Client: The target is a DUF5675 family protein from Fibrobacter, possibly just one domain of it: MKFKRIHINIERKIFLPDRTIGWMKISREYLDTDLKTWRSREYDPQGHFVCYTMEPTVRTGPKVPGKTAIPAGTYQCIITHSKRFQRPLPLILNVPGFAGVRIHGGNRPEDTQGCILAAFKHDEKSNIIYQNATSKVIEYMTEDYNEATLTIINKR

The starting design is a 67-residue minibinder: MSELLKKLIEKYLEEGKKYKDDEDKAFETVVELILNYYKANGIPVDINELIKVVEEEIEKLYEEFKK

Backbone model:
């Protein structure tokens, strides 16, 4: 039985009136059974770059439903079946004031509905993202005793 | 399925019933409540078993709502 911890780190980098664009890095830890200690396979402590993200805009005032990025912080993350998307997707747990927050595909702010979009490419002129990265994110979150956290930091 | 998990499902499935028209919300609510209990009490959890069992119970609940 293989144990691993997955750390998903989103660094929000571009803050716009209708969207927030970030970089997702993922780091992994495996239990070393001989030393009974957790070991990283990452050269960078934050992990390696996986994809870009898009969220709604970050707000300091009142929430606008479906148009507000979730609070920065650390959350537990699991994979569950989504009836809306008819597939397994990451689900972010215990987000204050939000429910049903997932990581899924999409290109534009309208696609977020409060969730986190993941894509391999970012067009710097239009700030659209493309080439759906959701399946790659899921590959990191494997079935064997996965512990997955999502940490979101505002990097202005 | 452990005896603890059976008890937690019986207890927290009532909270899921509040979301008659939103099966995903019912599922999310029950899973969060059970996971929070395990975490608060320092009890290790088999995430895959938890998800499987709660999905089955929510599915049964929603089939009963259609009758």
């Amino acid at each position: 039985m293989k144990f691993k911890r997955i750390h998903i780190n989103i660094e929000r980098k571009i803050f716009l009136p209708d969207r927030t664009i970030g970089w997702m890095k993922i780091s992994r830890e495996y239990l070393d059974t001989d030393l009974k200690t957790w070991r990283s396979r990452e050269y960078d402590p934050q992990g390696h770059f996986v994809c870009y993200t898009m969220e709604p805009t970050v707000r300091t005032g009142p929430k606008v439903p479906g148009k507000t990025a979730i609070p920065a912080g650390t959350y537990q993350c699991i994979i569950t079946h989504s009836k809306r998307f008819q597939r397994p997707l990451p689900l972010i747990l215990n987000v204050p004031g939000f429910a049903g927050v997932r990581i899924h595909g999409g290109n534009r702010p309208e696609d977020t509905q409060g969730c986190i979009l993941a894509a391999f490419k970012h067009d710097e002129k239009s700030n659209i993202i493309y080439q759906n990265a959701t399946s790659k994110v899921i590959e990191y979150m494997t079935e064997d005793y996965n512990e997955a956290t999502l940490t979101i930091i505002n990097k202005r | 399925m452990s005896e603890l998990l059976k008890k937690l499902i019986e207890k927290y499935l009532e909270e899921g019933k509040k979301y008659k028209d939103d099966e995903d919300k019912a599922f999310e609510t029950v899973v969060e409540l059970i996971l929070n209990y395990y975490k608060a009490n320092g009890i290790p959890v088999d995430i895959n078993e938890l998800i499987k069992v709660v999905e089955e119970e929510i599915e049964k609940l929603y089939e009963e709502f259609k009758k």

Where do they meet?

Consultant: On target strands carrying Ile78, Thr80, Leu91 and Leu93, and on loops carrying Lys83 and Asn94. From the binder's second helix, Glu23 and Asp24 engage Lys83, Phe27 rests on Thr80, Glu28 lies against Leu91, and Glu32 and Asn36 hydrogen-bond to Asn94. From its third helix, Ile47 meets Ile78 and Ile51 meets Thr80. All structures and binding outcomes here come from computation, not measurement.

Client: Call the best design so far the template. What happens if it takes E23M and F27H?

Consultant: Predicted affinity is far lower. The variant has no reliable placement on the target. Methionine cannot keep Glu23's salt bridge to target Lys83, and histidine puts a smaller, more polar ring by Thr80. Either could be responsible.

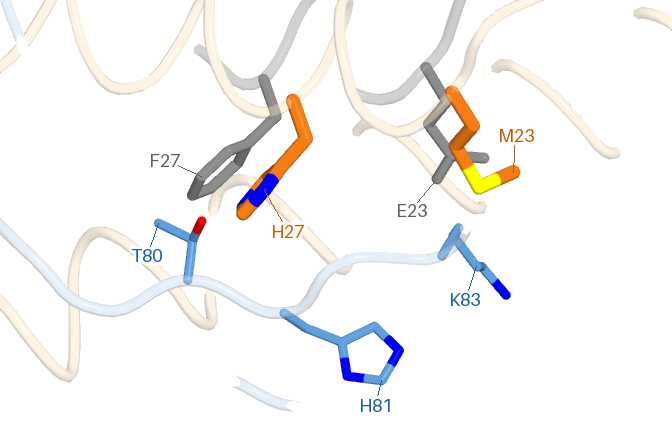
E23M and F27H near Thr80, His81 and Lys83, with old side chains gray, new ones orange and target residues blue. Throughout, dashed lines are the polar contacts of just the one model drawn; some don't hold up in repeat predictions, and the text doesn't count them.

Client: What about N36Y?

Consultant: It ranks worse, with an uncertain binding position. Asn36's compact amide hydrogen-bonds to target Asn94, and tyrosine probably holds its hydroxyl too far out to substitute.

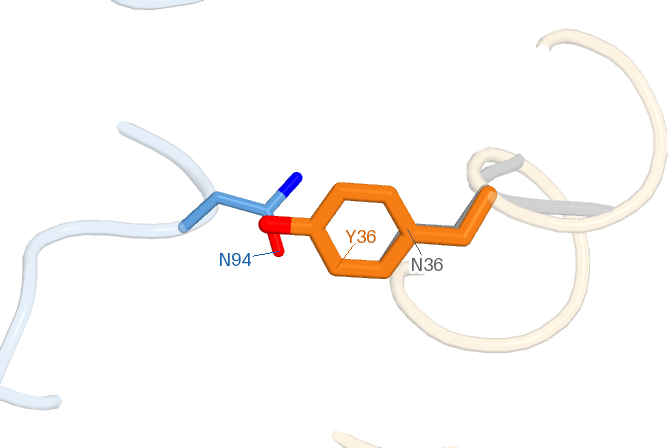
N36Y beside target Asn94, overlaid on the template's pose.

Client: And F27Y with E32L?

Consultant: That pair is predicted to be very harmful, and no dependable complex emerges. Tyrosine adds a hydroxyl to the ring facing target Thr80. Leucine might suit Glu32's neighbor, target Leu93, but its side chain cannot hydrogen-bond to the Asn94 backbone.

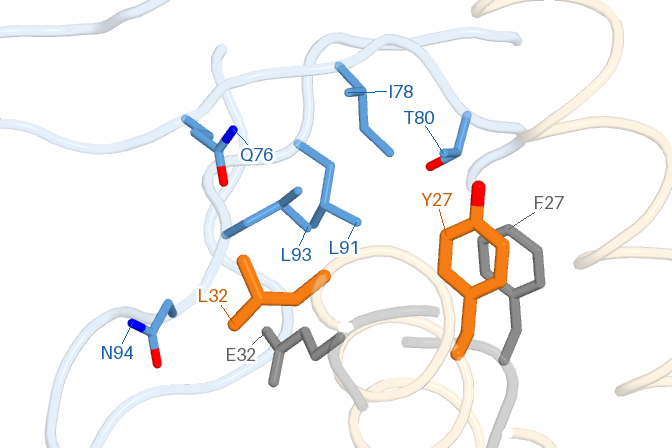
F27Y and E32L around target Thr80, Leu93 and Asn94.

Client: How do E28Y and E32D fare?

Consultant: They rank far worse, leaving the arrangement unresolved. Tyrosine brings bulk where Glu28 lies against target Leu91. Aspartate keeps Glu32's charge but is a carbon shorter, so it may not reach the Asn94 backbone.

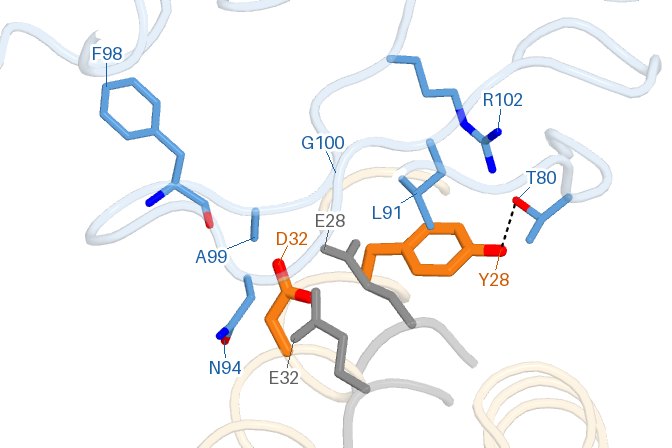
E28Y and E32D near target Leu91, Asn94 and Arg102.

Client: Suppose we make E23Q and E28D.

Consultant: The variant is predicted to bind worse, and its position is doubtful. Both mutations are conservative, yet glutamine removes the charge paired with target Lys83, and aspartate offers less chain to lay against Leu91.

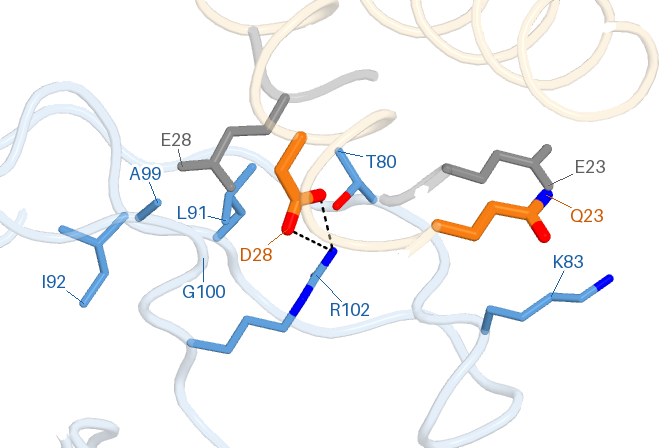
E23Q and E28D near target Lys83, Leu91 and Arg102.

Client: What of E28Q with E32H?

Consultant: Predicted affinity is much lower, without a trustworthy pose. Glutamine preserves Glu28's length beside target Leu91, while histidine replaces the flexible acid that bonds to the Asn94 backbone with a ring. This variant cannot separate their effects.

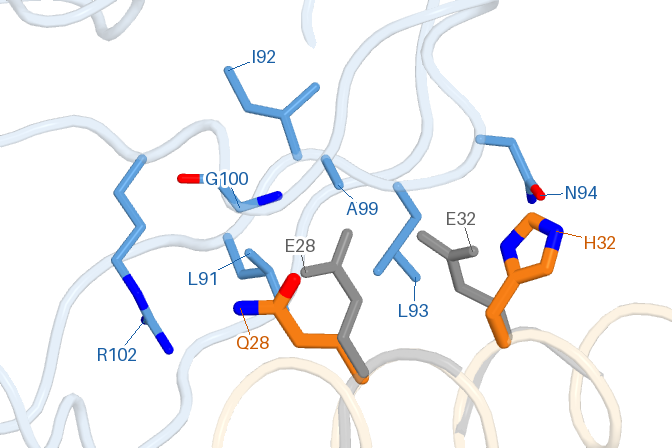
E28Q and E32H near target Leu91, Leu93 and Asn94, overlaid on the template's pose.

Client: And N48K?

Consultant: It is predicted to be harmful. Asn48, on the third helix, only grazes target Tyr145, and the lysine variant cannot be placed with confidence. So faint a contact does not explain the result.

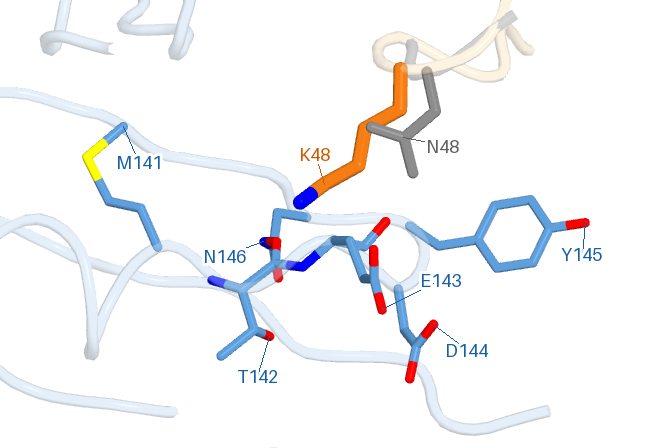
N48K near target Asp144, Tyr145 and Asn146, overlaid on the template's pose.

Client: How about E32R and E55D?

Consultant: Together they rank worse, and the docking is uncertain. Arginine reverses the charge at target Leu93 and Asn94, and its side chain is a hydrogen-bond donor where glutamate is an acceptor. Glu55, on the third helix, scarcely reaches His81, making position 32 the likelier, though unproven, cause.

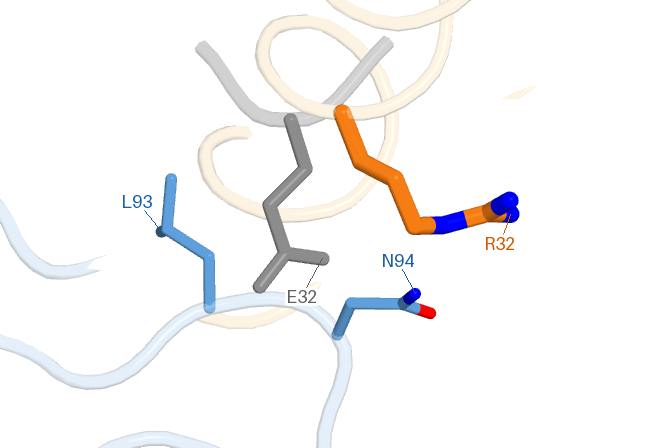
E32R beside target Leu93 and Asn94.

Client: What do K25L and L35E do?

Consultant: The variant is predicted to bind far worse, with no settled pose. On the second helix, Lys25 brushes target Ala99 and Leu35 brushes Leu93. A charge beside hydrophobic Leu93 could be costly, though K25L may contribute too.

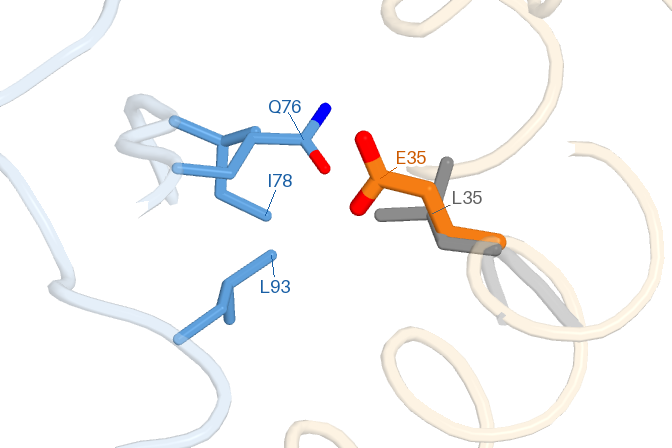
L35E near target Gln76, Ile78 and Leu93, overlaid on the template's pose.

Client: And L35A alone?

Consultant: It ranks far worse, again without a reliable complex. Leu35's light touch on target Leu93 hardly accounts for that. Its bulk may shield the interface or support the binder's own fold, which alanine would do poorly.

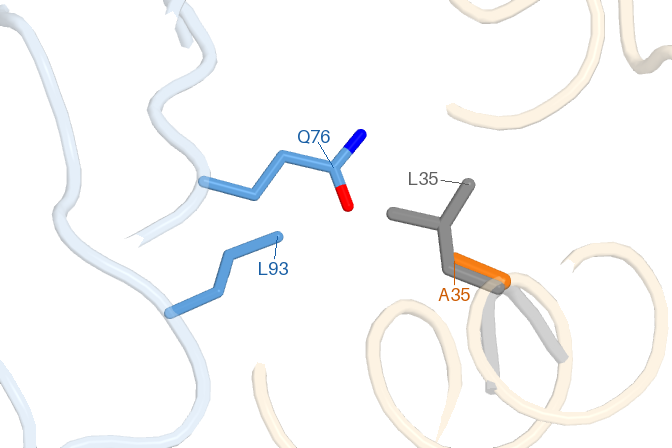
L35A near target Gln76 and Leu93, overlaid on the template's pose.

Client: What about L35Y with E55S?

Consultant: Predicted affinity is higher, and this variant becomes the template. Tyr35 lies against target Gln76 and Leu93, filling out what was a glancing contact. Ser55 gives up the faint touch on His81 and finds no steady partner. The broader ring seems the likely source of the gain, although neither mutation is isolated.

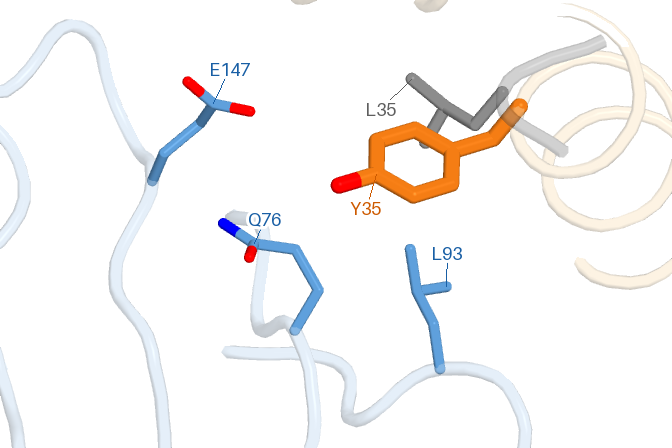
L35Y among target Gln76, Leu93 and Glu147.

Client: On that template, how does E32T do?

Consultant: It ranks worse. Glu32 rests against target Leu93 and Asn94 and hydrogen-bonds to the Asn94 backbone, whereas threonine just skims both. Tyr35 gains a hydrogen bond to Gln76, apparently not enough to compensate. Reach seems important at position 32.

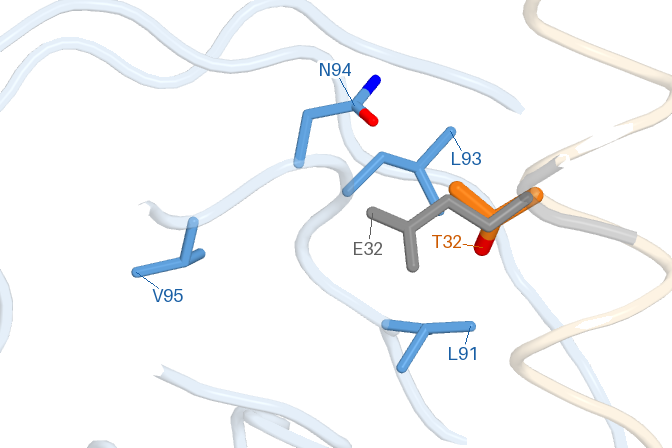
E32T beside target Leu93 and Asn94.

Client: And E28Q by itself?

Consultant: It is predicted to be helpful, so the template now includes it. Gln28 keeps the contact with target Leu91 but trades a salt bridge to Arg102 for hydrogen bonds to the backbone of Ile92 and Gly100. An amide can donate as well as accept, which probably suits this exposed backbone. Elsewhere, Tyr35 bonds to Gln76, while Glu23 and Asp24 lose some contact with Ser82 and Lys83. In hindsight, E32H looks like the liability in the earlier pairing, though that template differed.

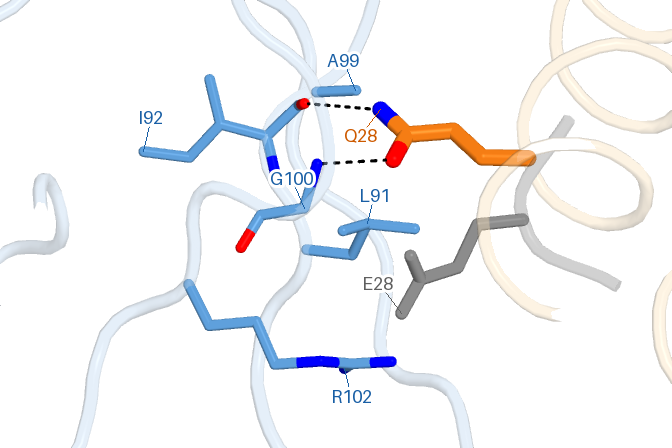
E28Q among target Leu91, Ile92, Gly100 and Arg102.

Client: What happens with E23D and F27V?

Consultant: Predicted affinity is far lower, and the placement becomes unreliable. Both side chains shrink: aspartate may fall short of the salt bridge to target Lys83, and valine cannot cover Thr80 as a phenyl ring does.

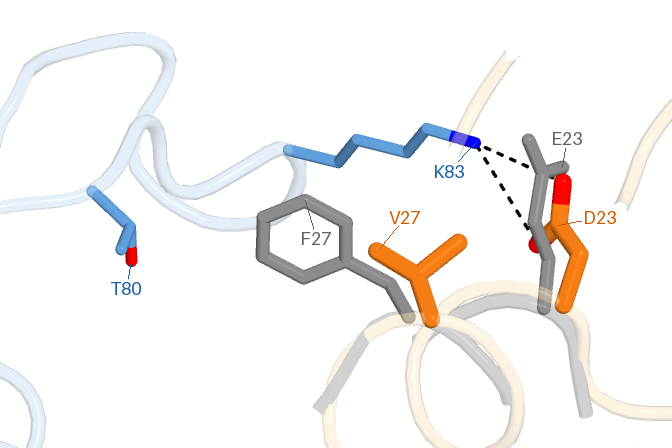
E23D and F27V facing target Thr80 and Lys83.

Client: And N36S?

Consultant: The variant is predicted to bind worse. Serine only brushes target Asn94, losing asparagine's hydrogen bond. Glu32 settles against Asn94, but binder Lys39 loses its salt bridge to Glu147. Given the tyrosine result too, position 36 seems to need a polar group at just the right distance.

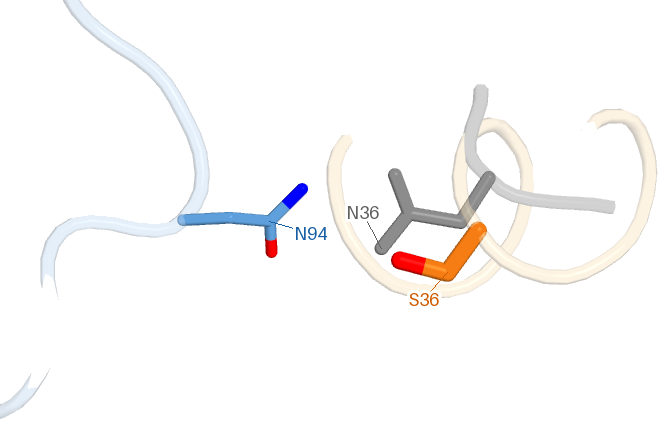
N36S beside target Asn94.

Client: How about Y35F with N36D?

Consultant: They rank far worse, with no credible pose. Phenylalanine lacks the hydroxyl that, in this template, bonds to target Gln76 and Glu147. Aspartate keeps Asn36's shape beside Asn94 but adds charge and loses the donor group. Either small change could matter.

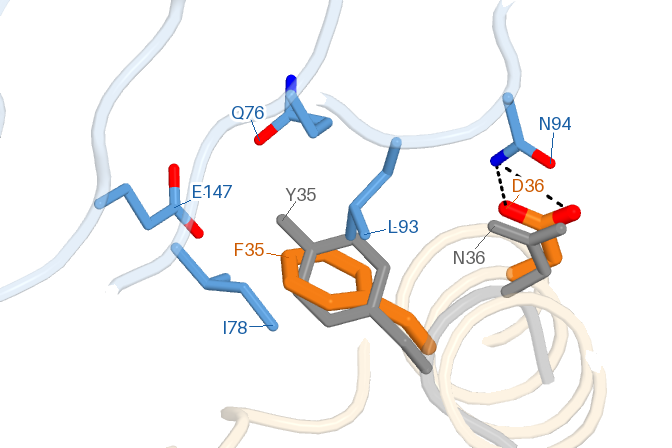
Y35F and N36D near target Gln76, Leu93, Asn94 and Glu147.

Client: What of E32W and N48F?

Consultant: That combination is predicted to be very harmful, and the complex is poorly defined. Bulky rings replace the groups that hydrogen-bond to the target: Glu32's to the Asn94 backbone and, in this template, Asn48's to Asn146. Lost bonds and crowding are both plausible causes.

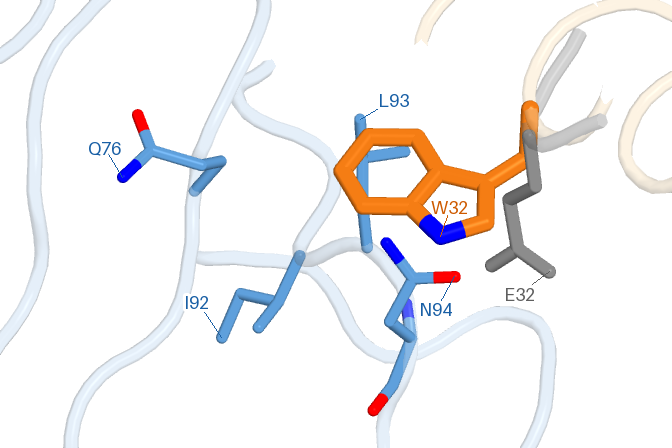
E32W near target Leu93 and Asn94, overlaid on the template's pose.

Client: And F27H with N36Y?

Consultant: Predicted affinity is much lower, with no convincing arrangement. The variant changes the ring on target Thr80 and removes the amide bonded to Asn94. N36Y alone ranks worse on the starting design, so histidine need not bear all the blame.

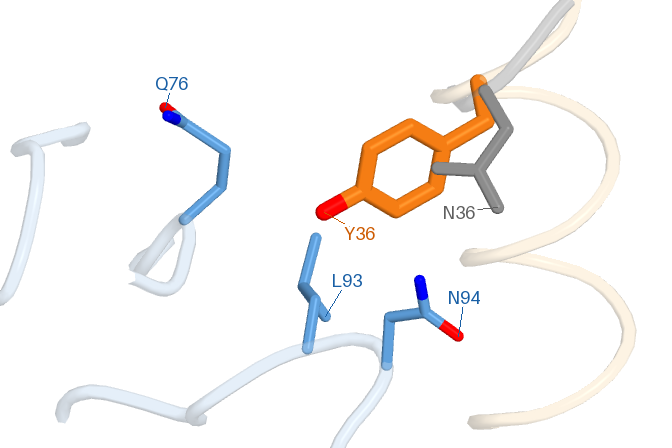
N36Y near target Gln76, Leu93 and Asn94.

Client: What about V31F with S55T?

Consultant: The variant ranks better and becomes the template. Val31, on the second helix, hardly reaches target Ile78, while Phe31 presses against both Ile78 and Leu93. Thr55, like serine, has no steady target contact, so filling that hydrophobic patch is the likelier explanation. Glu23 and Asp24 regain their contacts with Ser82 and Lys83, though the Tyr35 bond to Gln76 and the Lys39 bridge to Glu147 disappear.

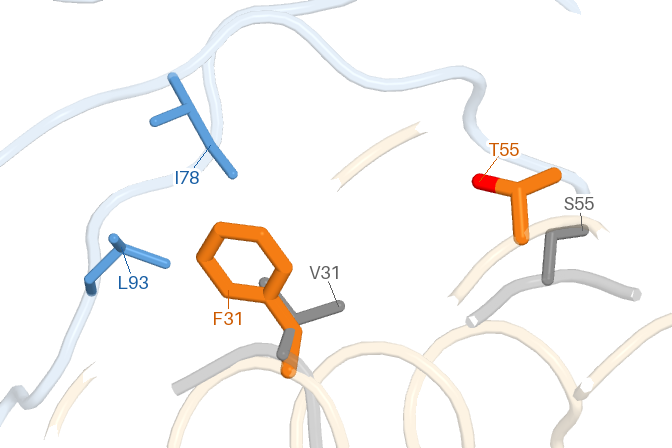
V31F beside target Ile78 and Leu93.

Client: Which design comes out best overall?

Consultant: That last one, carrying E28Q, V31F, L35Y and E55T relative to the start. It is predicted to bind far better than the starting design, and its modelled interface is confident: MSELLKKLIEKYLEEGKKYKDDEDKAFQTVFELIYNYYKANGIPVDINELIKVVTEEIEKLYEEFKK

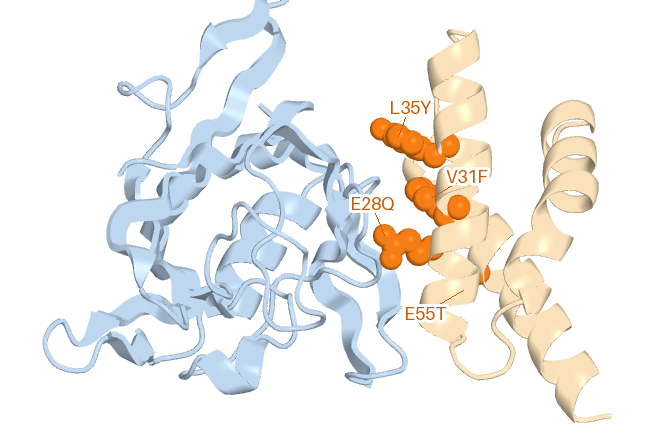
The final complex, with the target pale blue, the binder pale orange and side chains that differ from the start as orange spheres.

Client: So what does this target want from a binder?

Consultant: The predictions favor a hydrophobic center ringed by well-placed polar groups, mostly from the second helix. Binder Phe27, Phe31, Tyr35, Ile47 and Ile51 cover target Ile78, Thr80 and Leu93, and Tyr35's hydroxyl reaches Glu147. Aromatics at 31 and 35 look favorable, though each arrives alongside a mutation at 55, which makes no steady target contact.

Around that center, they favor a neutral amide at 28 for the Ile92 and Gly100 backbone, a full-length glutamate at 32 and an asparagine at 36 for Asn94, and acids at 23 and 24 for the Lys83 loop.

They disfavor shrinking 32, 35 or 36, tyrosine at 36 and lysine at 48. Every variant that replaces Glu23 or Phe27 also ranks worse, but always with a second mutation, so the case for keeping those two is less direct.